# A nanobody interface with PurS

## The starting interface

The starting design is a 123-residue nanobody (VHH) modelled against PurS, a subunit of phosphoribosylformylglycinamidine synthase from Actinomycetes. All structures and binding changes described here are computational predictions, not experimental observations.

Target sequence: MPVPVAAAGKLLDVRCPSPGASTTTEEQHVARVVVEVMPKAEILDPQGQAITGALSRLGFAGVTDVRQGKRFELEVDGSVGDEELEKIAESLLANTVIEDWAIRRIDGDA

Starting design: QVQLVETGGGLVQAGGSLRLSCAASGSTFIIYRMGWFRQAPGKEREFVATINYSGSEIYYADSVKGRFTISRDNGKNMVYLQMHSLKPEDTAIYYCAANTRSGEPTEERFAYWGQGTQVTVSS

Folding the sequences together gives this model.
């Protein structure tokens, strides 16, 4: 099912025996990237506030605030640059009106 | 924990040039925003320049526009401040600052600060 996108087996879309992807001399690098998305500090987080209240009622009074966010894990190859990662986070993963994002690299693209 | 180390300060004659560098280390996060601030003796620290990760947002203080240029090298986690046409009033300790999260480029948003490098402009 997963045909390598560099496209070996089907040829006429890629038929010019143009093994473009297959002629690269450089090894593809696969890396893992994490995008963490949190509500901006000034934005109300209703789920976090509900959890904070429940924790107080359950006797965990030392927890004075809870804020909830999203974590996205991306697997990328060498064609995905840093500007593209920023654009992905800003345009698709975070609502930048109410959320901030941070991008973290997980070592493995050596 | 991001650590920032500034280099390139020194003594220069008025009208001269210097290039400051700042190296960031210790972060697994992309350092979204980097910037420069300065503090002259007896004055409050003031904003100089800032740049986001892609370089699409660059801001300068009015007092340095046209004379200073901020740039960055994301592969090396470096930010630079190229200073031309230096004046005695540019004399200050210059601080590198950074933040790993997106958001507005206000001073309170910079979470990490270097120890500073002295720039002295003699008349």

Residues are numbered sequentially along each chain, without an antibody numbering scheme.

The nanobody lies along a target strand running from D100 to R105 and reaches a nearby acidic helix. In CDR1, T28 rests on target R104, F29 on target E36, A102 and R104, and Y32 on target E86 and W101, while I30 pairs its backbone with target I103. In CDR2, Y53 and S54 meet the helix at target D82, E83 and E86. In CDR3, R101 lies against target M38 and A102, S102 hydrogen-bonds to target W101, and R109 forms a salt bridge with target D100. Each trial is built on and compared with the current lead, initially this design.

## The CDR3 and CDR2 loops

Trial 1 makes the change S102R in CDR3, which is predicted to impair binding severely. Serine sits against target W101 and hydrogen-bonds to its backbone through both its own backbone and its hydroxyl. With arginine, the model finds no reliable placement for the nanobody. A long, charged side chain probably cannot replace a short hydroxyl held so close to the strand. The starting design remains the current lead.

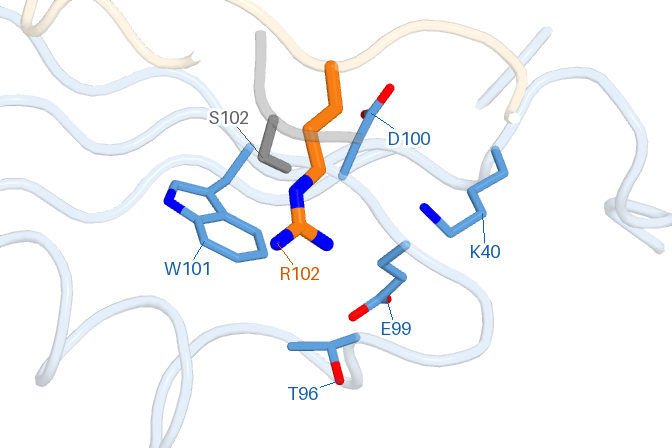
S102R is shown with the old side chain in gray, the new one in orange, and target K40, T96, E99, D100 and W101 in blue. Throughout, dashed lines are the polar contacts of just the one model drawn; the text goes by what most predictions agree on, which may be fewer bonds.

Trial 2 introduces N52Q in CDR2, and the predicted effect is neutral. Asparagine only grazes target E86 on the helix, and glutamine does the same despite its extra methylene. Elsewhere, binder Y32 loses its contact with target W101 at no evident cost. The amide appears peripheral at either length, and the change is not kept.

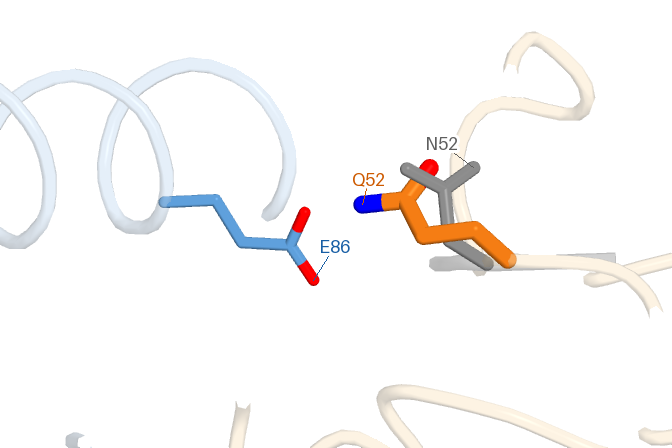
N52Q is shown beside target E86.

## Along the target strand

In trial 3, T28N in CDR1 is predicted to improve binding. Threonine rests only on target R104, whereas asparagine also reaches R105, pairing backbone to backbone with it and hydrogen-bonding to its backbone through the side-chain amide. Nearby, binder I30 gains contact with target L85 and E86, and binder Y53 with E83. In exchange, F29 leaves target E36 and Y53 loses its hydrogen bond to target D82. Longer pairing along the strand plausibly outweighs these losses, and the variant becomes the current lead.

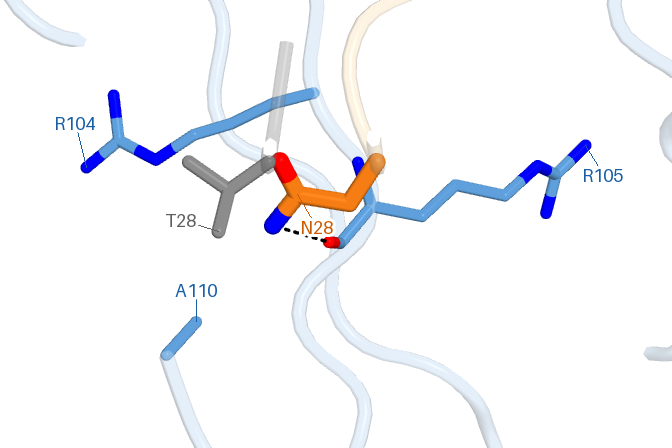
T28N is shown with target R104, R105 and A110.

Trial 4 combines N28Q, Y53F and S102G, one change in each CDR, and the variant is far less likely to bind, by the model. Glutamine lengthens the amide that meets target R105, phenylalanine removes the hydroxyl from the ring lying on target D82, E83 and E86, and glycine deletes the side chain bonded to target W101. No dependable complex emerges, and this trial alone cannot apportion the loss. All three changes are dropped.

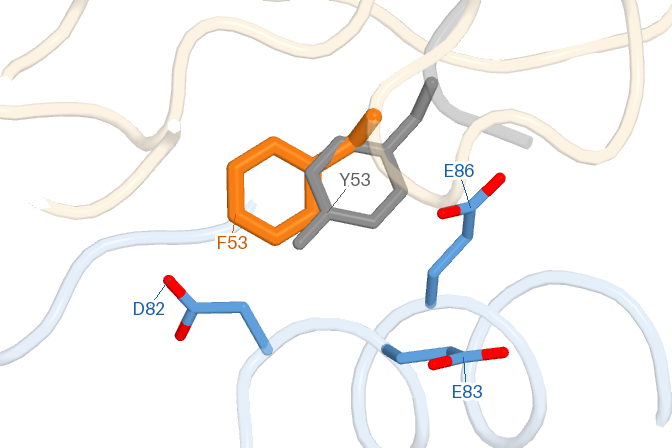
Y53F is shown with target D82, E83 and E86.

Trial 5 tests S102I, and the predicted effect is strongly negative. Isoleucine is uncharged and shorter than arginine, yet the nanobody again has no well-defined position. Its branched hydrocarbon cannot reproduce the serine hydroxyl's bond to the backbone of target W101, and it may also crowd the strand. The current lead is unchanged.

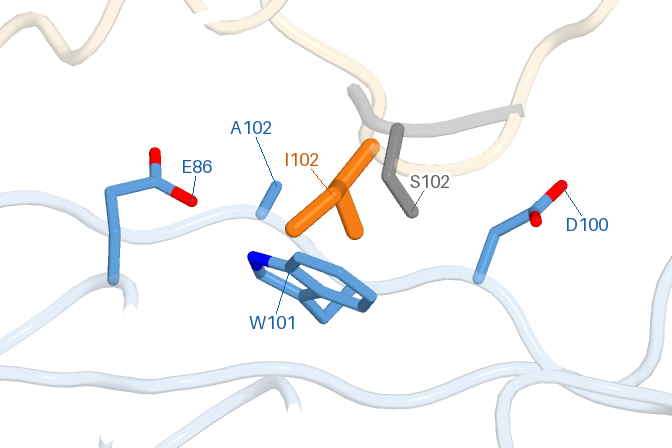
S102I is laid onto the earlier design's pose, with target E86, D100, W101 and A102.

With S102G alone, in trial 6, the nanobody is predicted to bind much more weakly. Its placement is uncertain even though glycine cannot crowd anything, so excess bulk cannot explain every result here. Arginine, isoleucine and glycine all lack the hydroxyl, which points to its bond with target W101 as the important feature. Glycine may also loosen the loop. This change is sufficient to explain trial 4, and serine stays.

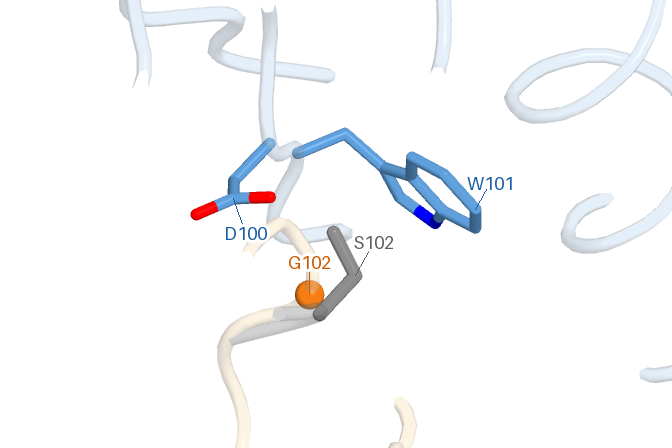
S102G is laid onto the earlier design's pose, with target D100 and W101.

Trial 7 makes I30S in CDR1 and is predicted to impair binding greatly. Isoleucine spans the target's helix and strand, nestling against D82, L85, E86 and I103 while its backbone pairs with I103. Serine could in principle keep that pairing, but it offers little nonpolar surface to L85 and I103. The model cannot place the variant reliably, suggesting that hydrophobic packing helps hold CDR1 on the strand. I30 is retained.

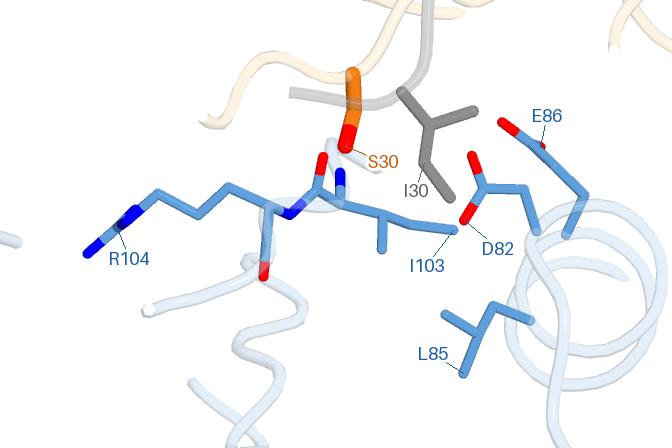
I30S is laid onto the earlier design's pose, with target D82, L85, E86, I103 and R104.

Trial 8 brings together N28Y, F29I and S102Q, giving a variant predicted to bind far worse. A large ring replaces the amide at target R105, a branched chain replaces the ring on target A102 and R104, and a longer amide replaces the hydroxyl at target W101. The complex is too uncertain for new contacts to be read. Losing S102 could account for the result, so the CDR1 changes cannot be judged separately. None is kept.

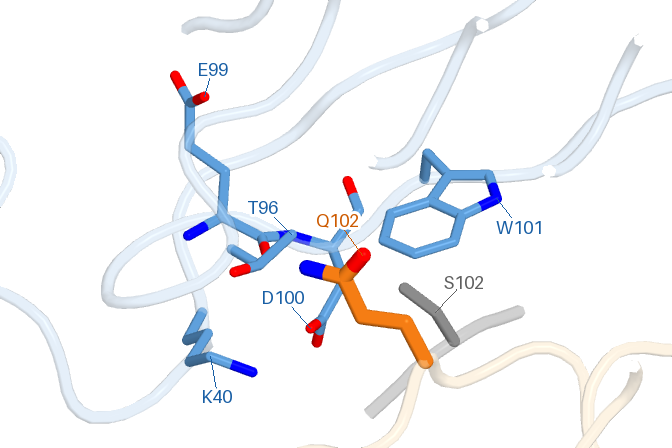
S102Q is laid onto the earlier design's pose, with target K40, T96, E99, D100 and W101.

Trial 9 tests N28Q alone, and predicted binding is essentially unchanged. Glutamine keeps the contact with target R104 and the backbone pairing with R105, but gives up the side-chain hydrogen bond and packing at R105. The backbone pairing therefore seems to matter more than asparagine's particular geometry. The current lead keeps N28.

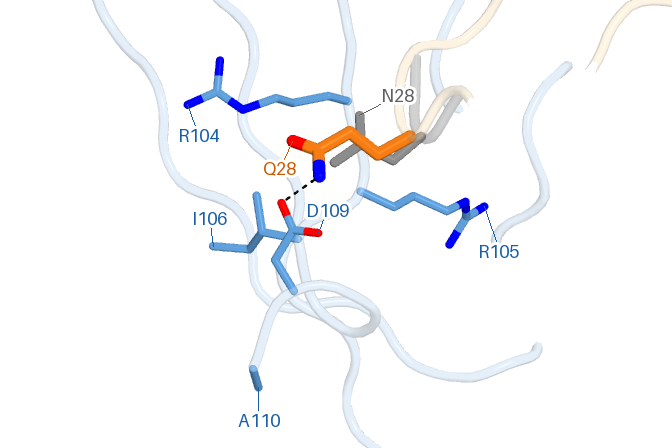
N28Q is shown with target R104, R105, I106, D109 and A110.

## Target D100 and the helix

In trial 10, R101I in CDR3 has a neutral predicted effect. In the current lead, arginine lies against target D100, whereas isoleucine only brushes target D100, W101 and A102. Losing both the charge and the close contact costs little, which suggests that this arginine contributes little despite its acidic neighbour. The change is not carried forward.

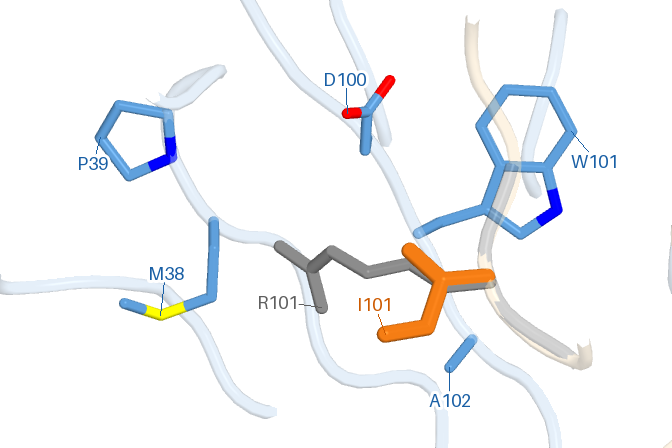
R101I is shown with target M38, P39, D100, W101 and A102.

Trial 11 combines N28T in CDR1, Y53W in CDR2 and R109K in CDR3, and is predicted to bind more weakly. The nanobody shifts on the target. Tryptophan spreads across target D82, L85, E86, I103 and R105, while binder I30 loses its helix contacts, perhaps displaced by the larger ring. T28 lacks the pairing with target R105, and K109 forms its salt bridge with target E42 instead of D100. New contacts from F29 to target E36, and from Y32 and N52 to target E86, evidently do not compensate. No single change can be blamed, and the current lead stands.

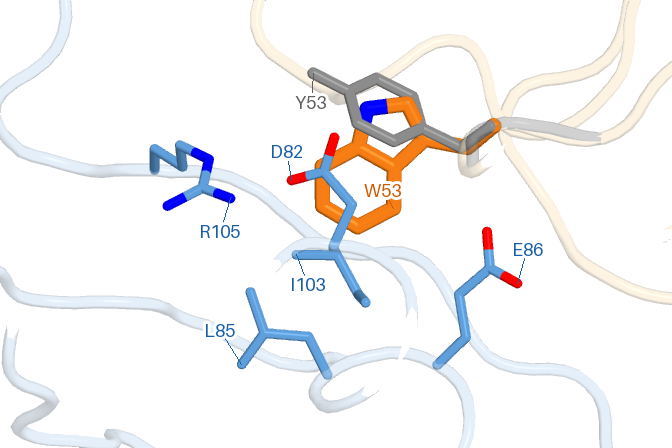
Y53W is shown with the old binder laid onto the new pose, beside target D82, L85, E86, I103 and R105.

## The surface around target E36 and A102

Trial 12 introduces N28T and F29Y in CDR1 with T100V in CDR3, and the variant is predicted to bind more tightly. Tyrosine keeps the ring contacts with target A102 and R104, adds E36 and I103, and hydrogen-bonds to E36. Threonine at binder position 28 loses asparagine's side-chain contacts but here preserves the backbone pairing with target R105. Binder V100, like the threonine before it, only skims target W101 and A102. The contacts suggest Y29 as a contributor, although this trial does not isolate it. All three changes enter the current lead.

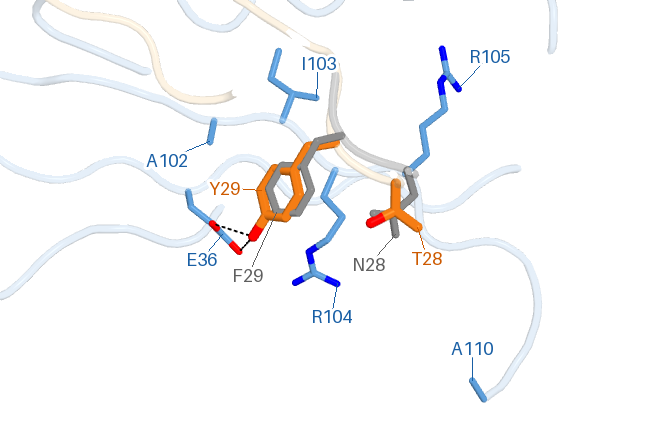
F29Y and N28T are shown with target E36, A102, I103, R104, R105 and A110.

Trial 13 makes the single reversal Y29F, and the predicted effect is negative. Phenylalanine still lies on target E36, A102 and R104, but the hydrogen bond to E36 and the contact with I103 disappear. Because the side chains differ only by a hydroxyl, this comparison supports a role for that group, most likely as a donor to the glutamate's carboxylate. Y29 stays.

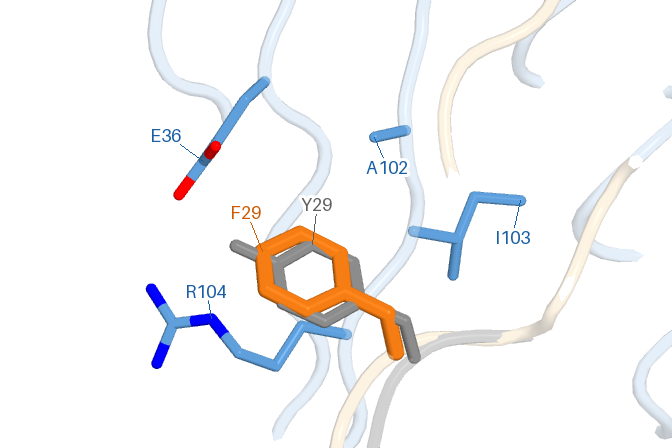
Y29F is shown with target E36, A102, I103 and R104.

In trial 14, R101W in CDR3 is predicted to improve binding. Where arginine contacts only target D100, the indole covers target E36, M38, D100, W101 and A102. Binder Y29 no longer lies closely against E36 but keeps its hydrogen bond there. Isoleucine at position 101 brings no gain in the earlier lead, so the benefit probably reflects the ring's breadth and reach more than hydrophobicity alone. The variant becomes the current lead.

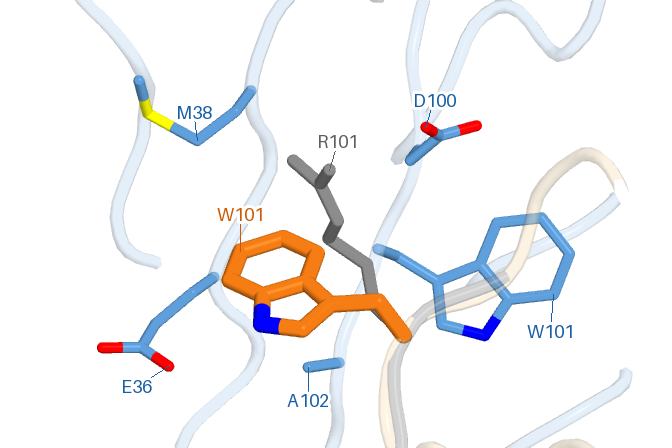
R101W is shown with target E36, M38, D100, W101 and A102.

## CDR3 and CDR1 against the strand

Trial 15 makes S102R, G103A and R109K, all in CDR3, and the nanobody is much less likely to bind, by the model. R102 keeps the backbone pairing and packing with target W101, but lacks the hydroxyl's hydrogen bond and brings a positive charge near target K40. Binder A103, like the glycine it replaces, makes only glancing contact. K109 loses the salt bridge to target D100 and finds no stable partner, and binder Y32 leaves target W101. The result fits the earlier sensitivity of S102, though the other changes may contribute. None is adopted.

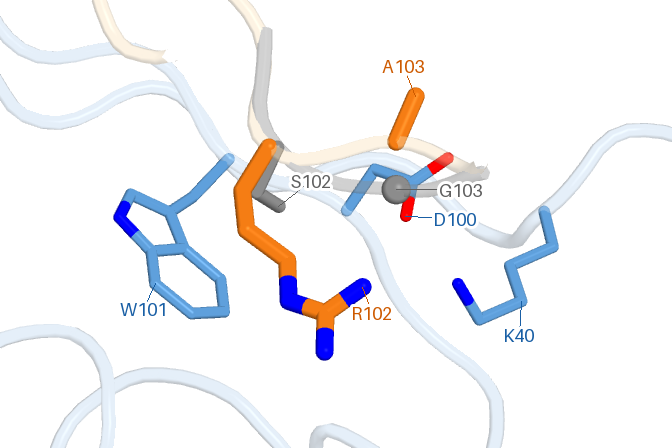
S102R and G103A are shown with target K40, D100 and W101.

Trial 16 tests Y29D in CDR1, which is predicted to bind far worse. The hydrogen bond to target E36 and the ring's packing on A102, I103 and R104 are lost. The nanobody moves, leaving aspartate only loosely near target I103, R104 and R105. The short carboxylate probably cannot cover this surface and may be repelled by E36, and it forms no salt bridge with either arginine. The current lead keeps tyrosine.

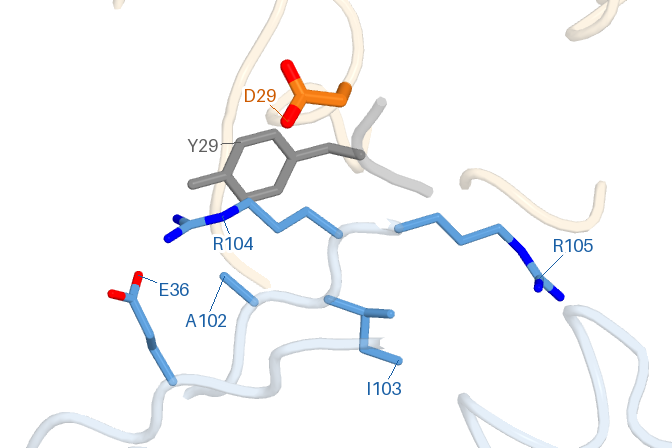
Y29D is shown with target E36, A102, I103, R104 and R105.

Trial 17 combines I30L in CDR1 with S102D and G103S in CDR3, and the predicted effect is strongly negative. Leucine reshapes the side chain seated against target L85 and I103, and serine adds a side chain near target K40 and D100. Aspartate replaces the hydroxyl at target W101 with a charged group that normally cannot donate a hydrogen bond. No trustworthy arrangement results, so the contacts cannot identify the cause, although earlier trials make S102D a likely contributor. These changes are discarded.

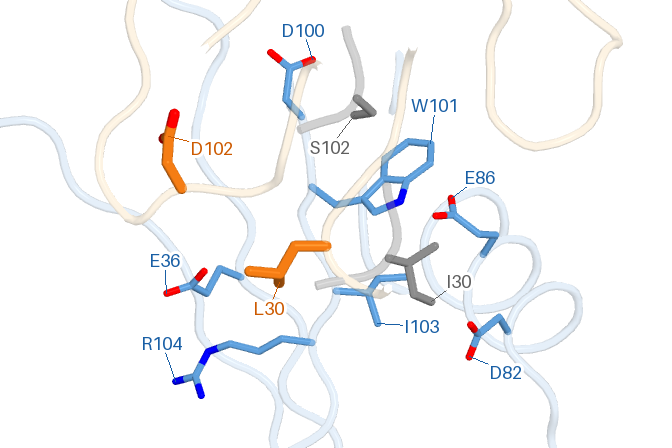
I30L and S102D are laid onto the earlier design's pose, with target E36, D82, E86, D100, W101, I103 and R104.

## The complete interface

The best design overall comes from trial 14 and is predicted to bind far better than the start, with a confidently modelled interface. It carries F29Y, T100V and R101W, with position 28 back at its original threonine.

Final design: QVQLVETGGGLVQAGGSLRLSCAASGSTYIIYRMGWFRQAPGKEREFVATINYSGSEIYYADSVKGRFTISRDNGKNMVYLQMHSLKPEDTAIYYCAANVWSGEPTEERFAYWGQGTQVTVSS

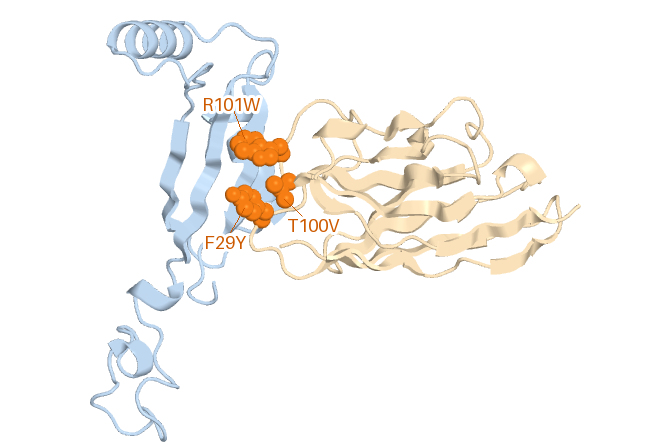
The final complex is shown with the target in pale blue, the binder in pale orange, and side chains that differ from the start as orange spheres.

The predictions favor a binder that pairs its backbone with the target strand, with S102 at target W101, I30 at I103 and position 28 at R105. Position 102 calls for serine's small hydroxyl, since every variant replacing it fares much worse. Position 30 favors a hydrophobic side chain, here isoleucine, between helix and strand. Position 28 accepts threonine, asparagine or glutamine where the pairing holds.

Beside the strand, the model favors aromatic rings: tyrosine at binder position 29 to hydrogen-bond with target E36, and tryptophan at 101 to cover the patch around target M38 and A102. Binder Y53 on the helix and R109 at target D100 are reasonable to keep, although they are changed only in combinations, and V100 has no demonstrated benefit of its own. The predictions argue against removing the hydroxyl at 102, placing a small polar residue at 30, or replacing the ring at 29 with a short acidic side chain.